Shaping a minibinder for a Bursaphelenchus glutathione transferase

How can a small protein cover a surface where oily rings lie beside charged and hydrogen-bonding groups? Burying a ring is generally favourable, but burying a polar group strips away its water, a cost that a suitable partner must repay. This is the problem that a glutathione transferase from Bursaphelenchus poses for our 68-residue, three-helix binder. All structures and outcomes here are computed predictions about the interface, not measurements.

Target: MPEYELLYFAAPGRAETIRLMLHYAGIPFKDTRVDFKEWSELKKNKERVPYEVLPVLFVDGVPLAESHAIYRYVAEITGLDGGPDPLERAFISQAHELCRGFADAAFPYIYVMMGFWDDDKDKSYNEVLLPNVEKHFPKILAQLKPSGYFGKAGPTFVDFYWAEIIGQYRQFCPELMAKYPQFEKLRERINSLPQIQEYLKNRPETKTWMRSEKSPSV

Starting binder: ALEEIRAMIEVLEEIGEDQAAAFVRRILRRIENGADGDDDEQIEQIIGRLAWVVARLVDDYAYRKRQQ

This is the structural model for those sequences.
């Protein structure tokens, strides 16, 4: 089995899905968490960061960049790609692209809600978040199988990916997310997987857990 | 711990996110002045929250740069 190292910032971000998948499959890896003071020099190191972007997964020291490419590779080696049928794997890839369409379009709402962008929060909700939820969520919901996963028999990489996304948005727009209880159930199902419980208990941010800036009663 | 927040400010300025950098700088000033009485664990929670968004902004900048 190859030696794996995952290189990312000291944050969940785009790497958490990868960390969860590797832990789920019991695949050992070096979880290298870089702080931002190291980033300015690290991004210049083409041996470690070939495209000035994180995450990077090293496979026997060979760098693989691009989070969505890494998701697909890790899904293959962990058995989270939808199984042996090529058409079913293609449907899982379709579900991934539908989820990605929402995530890429709607994330500016998070920047505004966190204060990083100085736009009106209600405007961002009504013009960014709500239209993208209404556009994308019914299509994503239609990809769920009777199992409650995107996969026929169990979780796939898209289930881990989407659970992470829903976990982010539920902090800022809980009433809107409550209109899609199937996604909250998916998130709960993923977070209850016995294979990842030791990681979830011990992961570095458990002592620095991010607090929601919105009241739960919203 | 505060060195991590300062590093985030520098990274945000490097990628042209000047409003975001100003926001993080205001947070740093509040912590340095003791305005909210934060203990070490609360400061680490603030760092984690900031790092989460800053990491995404860095990734978005890299993506936009590759698209021309």
């Amino acid at each position: 089995m190859p030696e794996y190292e995952l290189l990312y910032f000291a944050a969940p971000g785009r790497a958490e899905t990868i960390r969860l998948m590797l832990h789920y499959a019991g695949i050992p890896f070096k979880d290298t968490r870089v702080d931002f003071k190291e980033w300015s020099e690290l991004k210049k190191n083409k041996e470690r960061v070939p495209y000035e972007v994180l995450p990077v997964l090293f496979v026997d020291g060979v760098p693989l960049a691009e989070s969505h490419a890494i998701y697909r590779y890790v899904a293959e080696i962990t058995g989270l790609d939808g199984g042996p049928d090529p058409l079913e794997r293609a449907f899982i890839s379709q579900a991934h692209e539908l989820c990605r369409g929402f995530a890429d379009a709607a994330f500016p709402y998070i920047y505004v809600m966190m204060g990083f962008w100085d736009d009106d929060k209600d405007k961002s909700y009504n013009e960014v978040l709500l239209p993208n939820v209404e556009k994308h969520f019914p299509k994503i919901l239609a990809q769920l199988k009777p199992s409650g996963y995107f996969g026929k028999a169990g979780p796939t990489f898209v289930d881990f990916y989407w659970a992470e996304i829903i976990g982010q948005y539920r902090q800022f727009c809980p009433e809107l997310m409550a209109k899609y209880p199937q996604f909250e159930k998916l998130r709960e199902r993923i977070n209850s997987l016995p294979q990842i419980q030791e990681y979830l208990k011990n992961r570095p941010e458990t002592k620095t857990w991010m607090r929601s800036e919105k009241s739960p009663s919203v | 711990a505060l060195e991590e927040i300062r590093a985030m400010i520098e990274v945000l300025e490097e990628i042209g996110e000047d409003q975001a950098a100003a926001f993080v700088r205001r947070i740093l000033r509040r912590i340095e002045n003791g305005a909210d009485g934060d203990d070490d664990e609360q400061i680490e929670q603030i760092i984690g929250r900031l790092a989460w968004v800053v990491a995404r902004l860095v990734d978005d900048y890299a993506y936009r740069k590759r698209q021309q």

Each design modifies the best design so far, initially the starting binder, and is compared with it.

We begin with E4G+D60A. Binder Glu4, in helix 1, lies near the like-charged target Asp35, while binder Asp60, in helix 3, forms a salt bridge with target Arg14 and a hydrogen bond with target Tyr111. With these swaps, would the binder be predicted to hold on more firmly?

Result: No, far less firmly, and no reliable binding position emerges. Alanine cannot replace aspartate's polar bonds, and glycine may loosen helix 1, so either could be responsible.

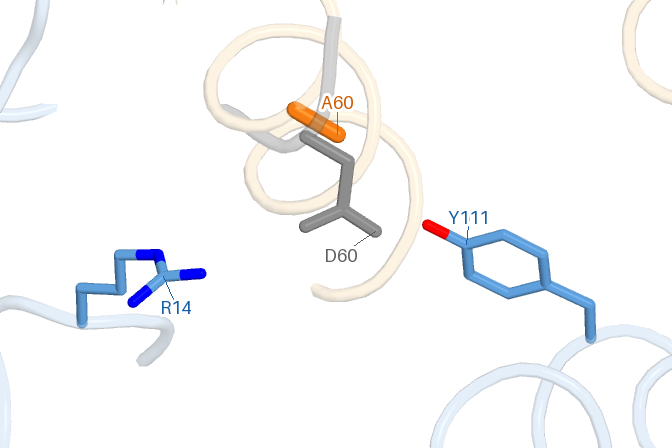
D60A beside target Arg14 and Tyr111, with the old side chain gray, the new one orange and target residues blue. Only one of the repeated predictions is pictured each time, with dashes for its possible hydrogen bonds; some don't hold up in repeat predictions, and the text doesn't count them.

In helix 3, binder Trp52 rests against target Pro12, Ile110, Gln168, Phe172 and Met210, and binder Val58 against target Phe9 and Trp39. Does W52F+V58K weaken or strengthen the predicted grip?

Result: It weakens it greatly. Phe52 meets target Pro12, Met114 and Gln168, while Lys58 leaves target Phe9 and bonds to the backbone of target Glu52. Binder Val11 also loses its aromatic contacts. A charge among rings may be costly, though the swaps are not separated here.

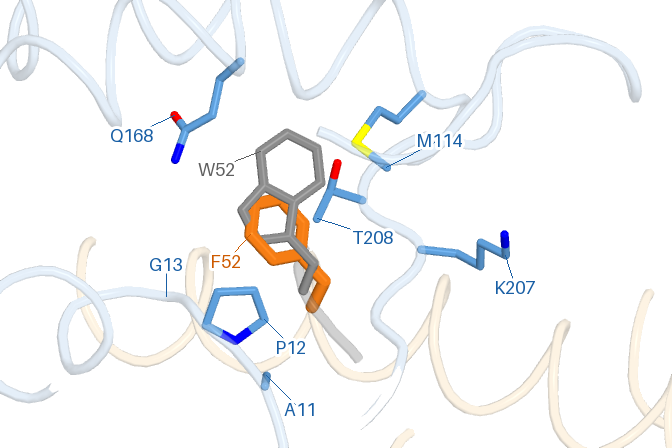
W52F near target Pro12, Met114 and Gln168.

Binder Ala20, in helix 2, shares a backbone hydrogen bond with target Phe116. Binder Val53, in helix 3, contacts target Tyr111, Met114 and Phe116. Is A20S+V53G a favourable change for predicted binding?

Result: Yes, favourable, and both swaps carry forward. Ser20 adds a hydrogen bond to the backbone of target Phe116, Gly53 only grazes valine's former partners, and binder Glu4 gains contact with target Asp35 and Phe36. The added bond may help, or removing bulk may let the helices settle better.

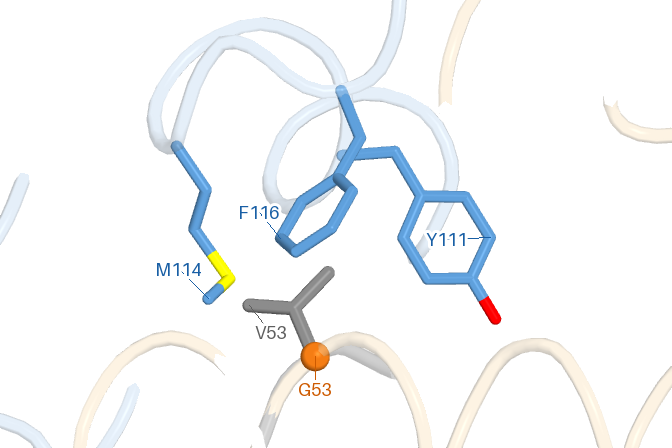
V53G facing target Tyr111, Met114 and Phe116.

Binder Met8 and Val54 both touch target Phe36, with Val54 also reaching target Phe116. Binder Ala62 meets target Val53, and binder Arg30 has no lasting partner. Would you expect M8N+R30L+V54H+A62D, spread over all three helices, to help the binder engage?

Result: No, it is predicted to hinder engagement severely, leaving the binder's placement uncertain. Putting polar groups into nonpolar contacts probably sacrifices favourable burial.

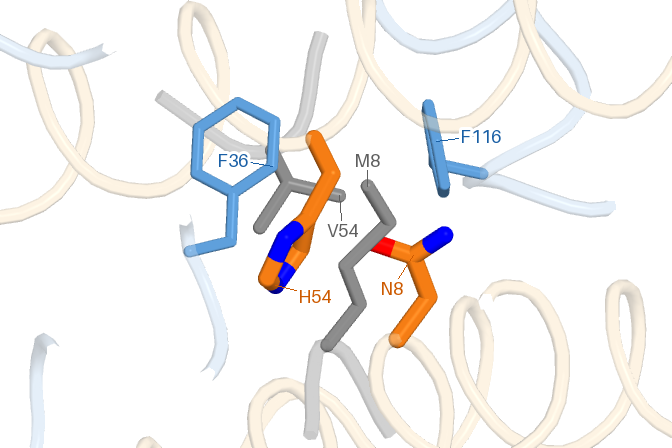
V54H and M8N with target Phe36 and Phe116.

Binder Ala7, in helix 1, sits against target Phe36 and Lys37, while binder Gly53 makes only glancing contact. Is predicted binding enhanced by A7Y+G53Y?

Result: No, it is greatly diminished. Tyr7 keeps alanine's partners, and Tyr53 reaches target Phe107, Ile110, Phe172 and Trp209, among others, and bonds to target Gln168. Yet binder Glu4 loses its hold on target Asp35 and Phe36. The large rings may shift the binder, so extra contacts need not mean a better fit.

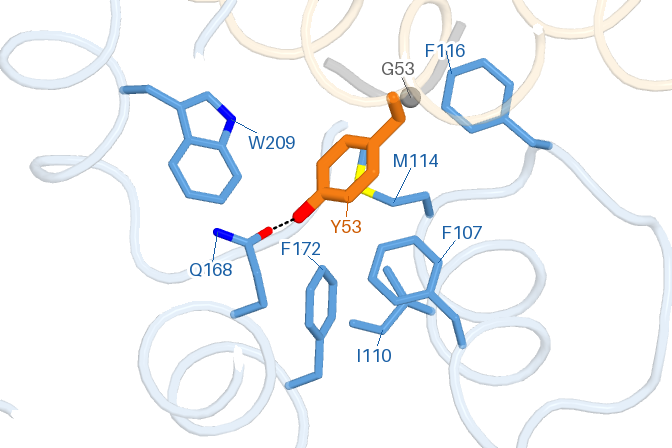
G53Y among target Phe107, Ile110, Gln168, Phe172 and Trp209.

Now take A7Q+G48D+G53F+D59F, which revisits those two positions. In helix 3, binder Gly48 brushes target Thr206, and binder Asp59 bonds to target Tyr8 and pairs with target Arg14. How does its predicted binding stack up against the best design so far?

Result: Far behind, with no dependable arrangement of the complex. Phenylalanine at 59 cannot satisfy those polar partners, and a ring at 53 may again be too bulky.

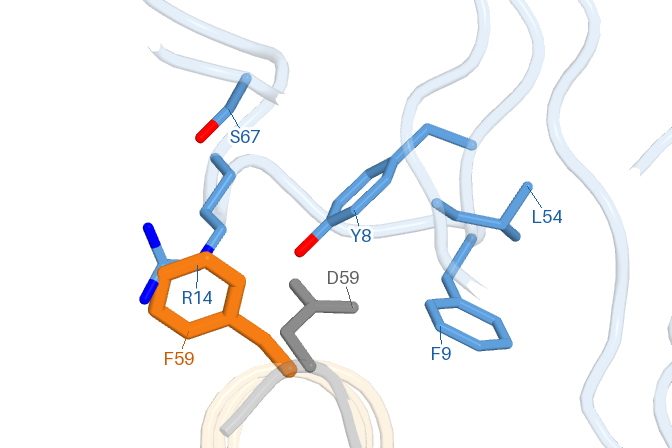
D59F, laid onto the earlier design's pose, near target Tyr8, Arg14 and Leu54.

Binder Glu17, in a loop, hydrogen-bonds to target Trp117. Along helix 3, Gly48 skims target Thr206, Ala51 skims target Ala10, Ala11 and Phe36, and Ala55 nestles against target Tyr8 and Phe9. Given E17D+G48S+A51L+A55R, would the modelled hold be firmer?

Result: No, far less firm, and the binder cannot be placed with confidence. Arginine may be too large for alanine's space, although the other swaps could contribute.

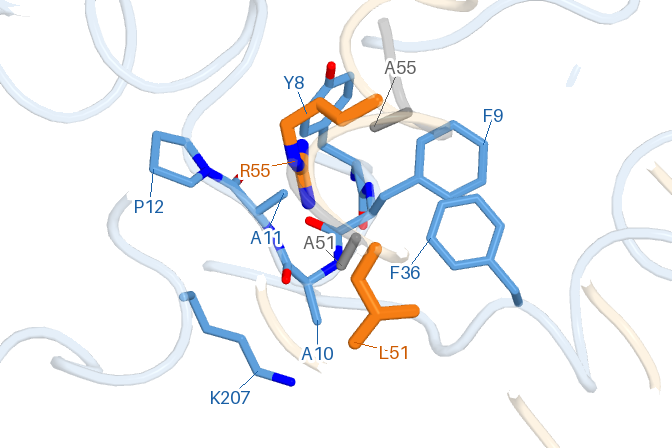
A55R and A51L, laid onto the earlier design's pose, near target Tyr8, Phe9 and Phe36.

Consider E4V+V54I+L57M+D59N. Binder Glu4 still lies near target Asp35, and binder Asp59 engages target Tyr8 and Arg14. Binder Val54 and Leu57 together cover target Phe36, Tyr111, Phe116 and Trp117. Do these swaps weaken or strengthen the computed grip?

Result: They strengthen it, and all four carry forward. Val4 touches target Asp35 and Lys37, while Ile54 and Met57 keep most of the aromatic contacts. Asn59 meets target Val53 and bonds to the backbone of target Leu54. Binder Arg56 gains a salt bridge with target Asp104, and binder Tyr63 a hydrogen bond with target Glu66, although binder Asp60 loses its bridge to target Arg14. Relieved repulsion and rearranged polar bonds plausibly share the credit.

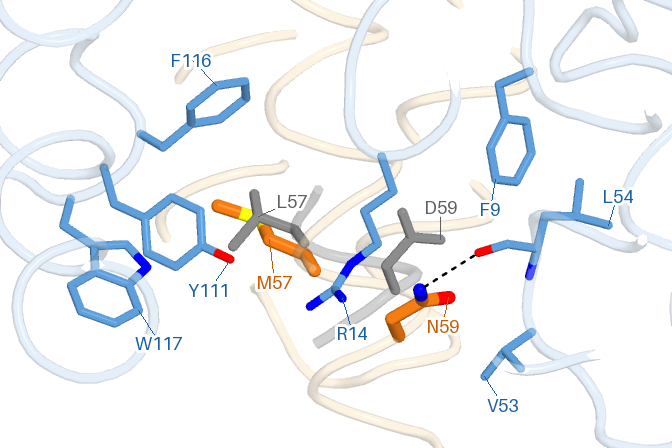
D59N and L57M with target Arg14, Val53, Leu54, Tyr111 and Phe116.

Binder Gly48 now has no regular partner, while binder Asp60 retains its hydrogen bond to target Tyr111. Is G48V+D60Y favourable for predicted binding?

Result: No, unfavourable. Val48 reaches target Glu205, but Tyr60 finds no lasting contact. Losing the hydrogen bond probably outweighs the gain.

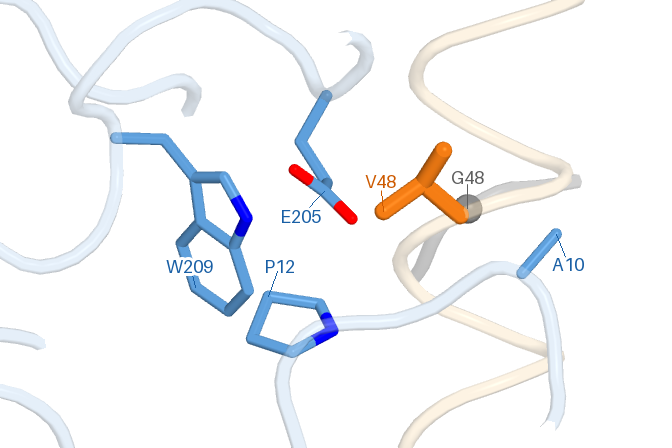
G48V near target Pro12, Glu205 and Trp209.

Binder Phe23, in helix 2, lies over target Met114, Gly115, Phe116 and Val218. In helix 3, Gln45 grazes target Glu205, Gly48 is free, and Tyr63 engages target Val53 and Glu66. Would you expect F23M+Q45T+G48N+Y63W to help engagement?

Result: No, it is predicted to hinder it greatly. Met23 keeps only target Gly115 and Phe116, Trp63 loses tyrosine's partners, and Thr45 and Asn48 make faint contacts. The missing ring at 23 and hydroxyl at 63 are plausible causes.

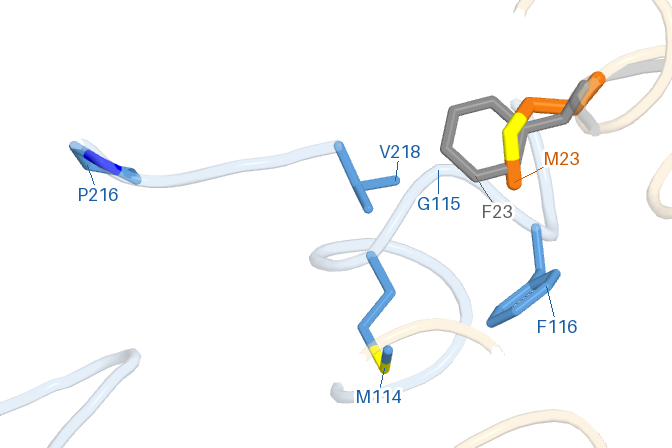
F23M beside target Met114, Gly115, Phe116 and Val218.

In helix 3, binder Arg56 pairs with target Asp104 and leans on target Phe107 and Tyr111. Binder Asn59, Asp60 and Tyr63 hydrogen-bond to target Leu54, Tyr111 and Glu66, respectively. Does R56P+N59L+D60M+Y63K enhance modelled binding?

Result: No, it diminishes it sharply, and no trustworthy complex emerges. The swaps probably dismantle this polar network, and proline may also distort the helix.

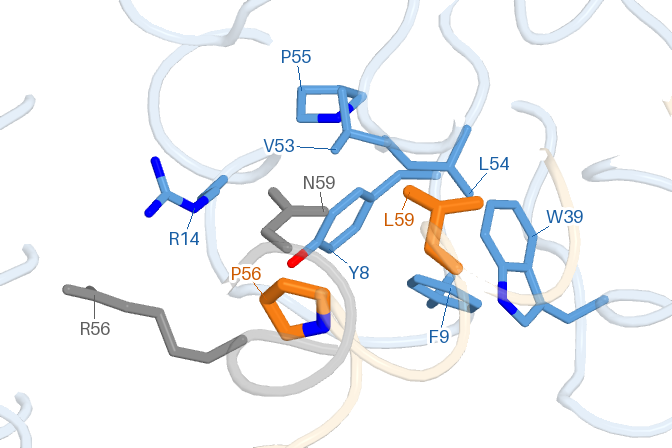
R56P and N59L, laid onto the earlier design's pose, near target Arg14, Val53 and Leu54.

Also in helix 3, binder Trp52 now occupies a pocket formed by target Phe107, Ile110, Met114, Gln168 and Phe172. Binder Ala55 touches target Phe9, binder Arg66 pairs with target Glu66, and binder Glu44 has no consistent contact. How does E44N+W52Q+A55M+R66N compare with the best design so far on predicted binding?

Result: Far behind. Gln52 touches only target Pro12, and the salt bridges from binder positions 56 and 66 disappear. Met55 reaches target Tyr8, Phe9 and Phe36, but apparently cannot make up for the vacated pocket and lost charge pairs.

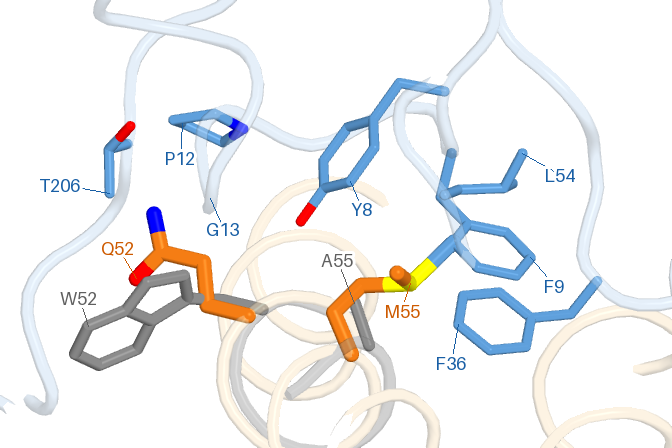
W52Q and A55M near target Tyr8, Phe9, Pro12 and Phe36.

Binder Ser20 bonds to the backbone of target Phe116, and binder Met57 rests on target Tyr111 and Phe116. With S20I+M57Y, would the binder be expected to hold on more firmly?

Result: No, far less firmly. Ile20 touches target Phe116 without the hydrogen bond, and Tyr57 adds contact with target Trp117. Binder Glu17 and Gln19 lose their bonds to target Trp117 and Asp118, suggesting that added bulk disturbs the fit along this target loop.

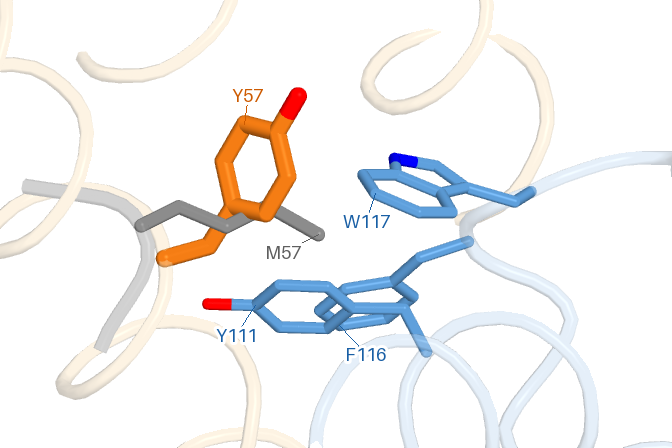
M57Y against target Tyr111, Phe116 and Trp117.

Binder Phe23 covers the patch around target Gly115 and Phe116, and binder Ala55 abuts target Phe9. Does F23R+A55R weaken or strengthen the predicted grip?

Result: It weakens it greatly, leaving no well-defined binding position. Both swaps bring long, charged side chains to largely nonpolar surfaces, which probably cannot repay the loss of water.

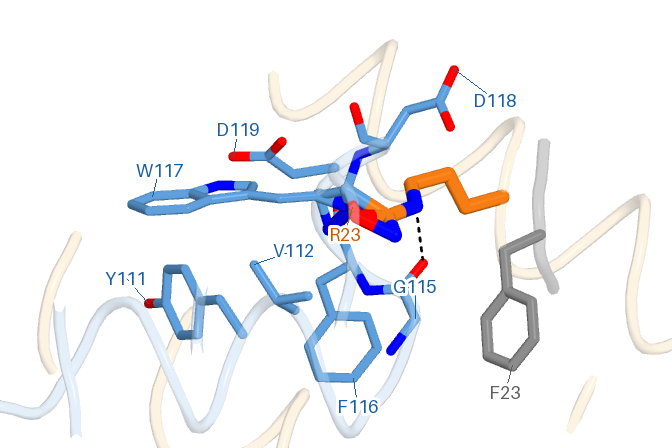
F23R near target Gly115, Phe116, Trp117 and Asp118.

Binder Gly48 remains unengaged, a helical turn from binder Trp52 in its pocket by target Phe107, Met114 and Gln168. Is G48M+W52F a favourable change for computed binding?

Result: Yes, favourable, and both swaps carry forward. Met48 lies against target Pro204 and Glu205, and Phe52 meets target Gly13, Phe107, Met114, Gln168 and Trp209. Binder Gln45 gains a bond to the backbone of target Glu205. The added hold on this loop may explain the gain. W52F fared badly alongside V58K, which casts suspicion on that lysine, though the surrounding binder has also changed.

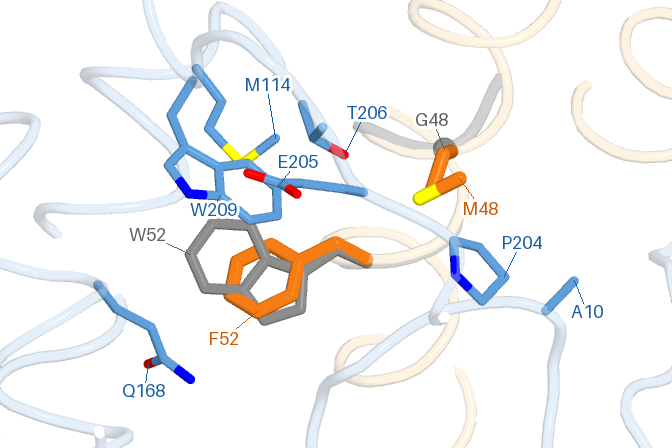
W52F and G48M with target Met114, Gln168, Pro204, Glu205 and Trp209.

Binder Ser20 still bonds to target Phe116, while binder Arg49, in helix 3, leans on target Trp209. Would you expect S20A+R49S to help engagement?

Result: No, predicted engagement seems about the same, and the swaps are not kept. Ala20 makes a backbone hydrogen bond with target Phe116, while Ser49 touches target Thr208 and bonds to the backbone of target Trp209. Either neither old side chain is essential, or the effects cancel.

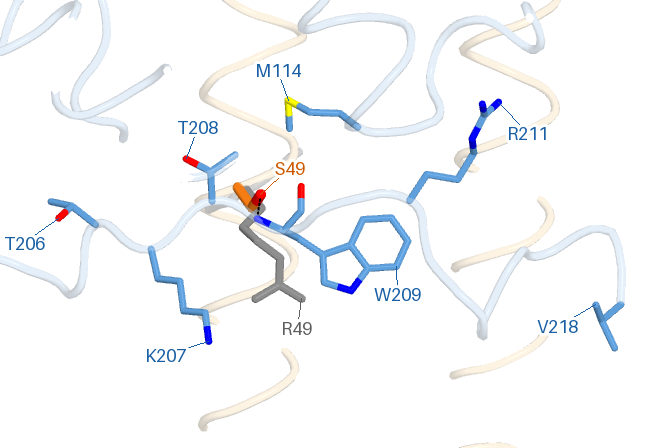
R49S near target Thr208 and Trp209.

Binder Val4 touches target Asp35 and Lys37, and binder Ala51 touches target Phe36. Binder Gln19, in helix 2, bonds to the target backbone at Asp118, as binder Gln45 does at Glu205 and Lys207. Is predicted binding enhanced by V4Q+Q19W+Q45Y+A51V?

Result: No, diminished. Gln4 bonds to the backbone of target Phe36, Trp19 adds target Phe116, Tyr45 meets target Thr208 and Ser212, and Val51 adds target Phe9 and Ala11. However, the hydrogen bonds from binder positions 17, 19 and 45 vanish, which may outweigh these gains.

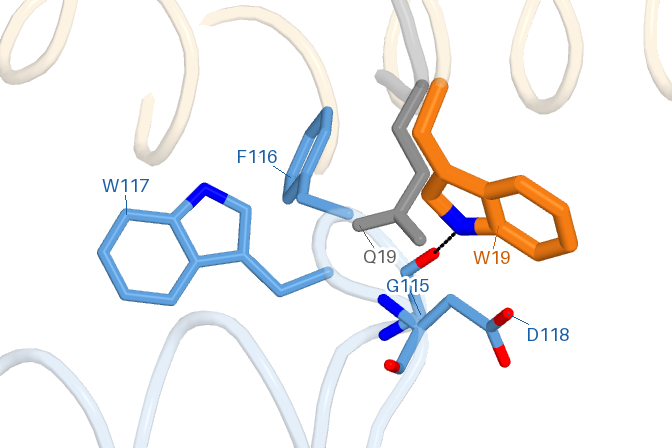
Q19W beside target Phe116, Trp117 and Asp118.

The best design overall carries E4V+A20S+G48M+W52F+V53G+V54I+L57M+D59N. It is predicted to bind far better than the start, with a confidently modelled interface.

Final binder: ALEVIRAMIEVLEEIGEDQSAAFVRRILRRIENGADGDDDEQIEQIIMRLAFGIARMVNDYAYRKRQQ

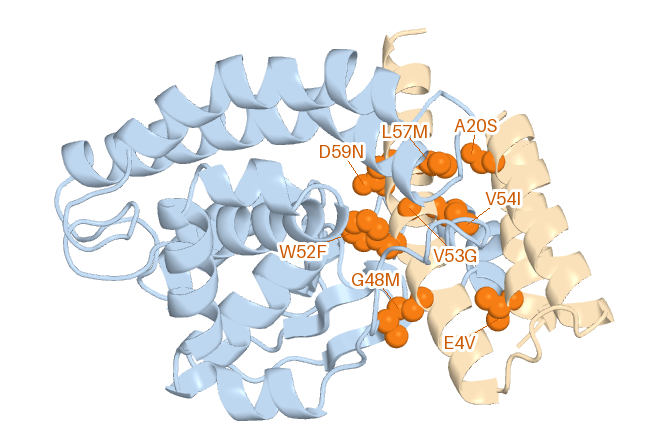
The final complex, with the target pale blue, the binder pale orange and side chains that differ from the start as orange spheres.

So what does this target want? The predictions favour a nonpolar face centred on binder helix 3, with an aromatic ring at 52, methionine at 48 reaching the target's Pro204 loop, and aliphatic side chains at 54, 57 and 58 against target Phe36, Trp39, Tyr111 and Phe116. Binder Val4, Met8 and Phe23 extend that face, while positions 20, 53 and 55 do best when small.

Around this face, they favour matched polar groups: binder Glu17 and Gln19 along the target's Trp117 loop, Arg56 opposite target Asp104, Asn59 at the backbone of target Leu54, Asp60 at target Tyr111, and Tyr63 and Arg66 at target Glu66. Because the swaps always came in groups, each preference is an inference. Together, the predictions argue against placing charges on nonpolar patches, enlarging the small positions, and trading hydrogen bonds for bulk.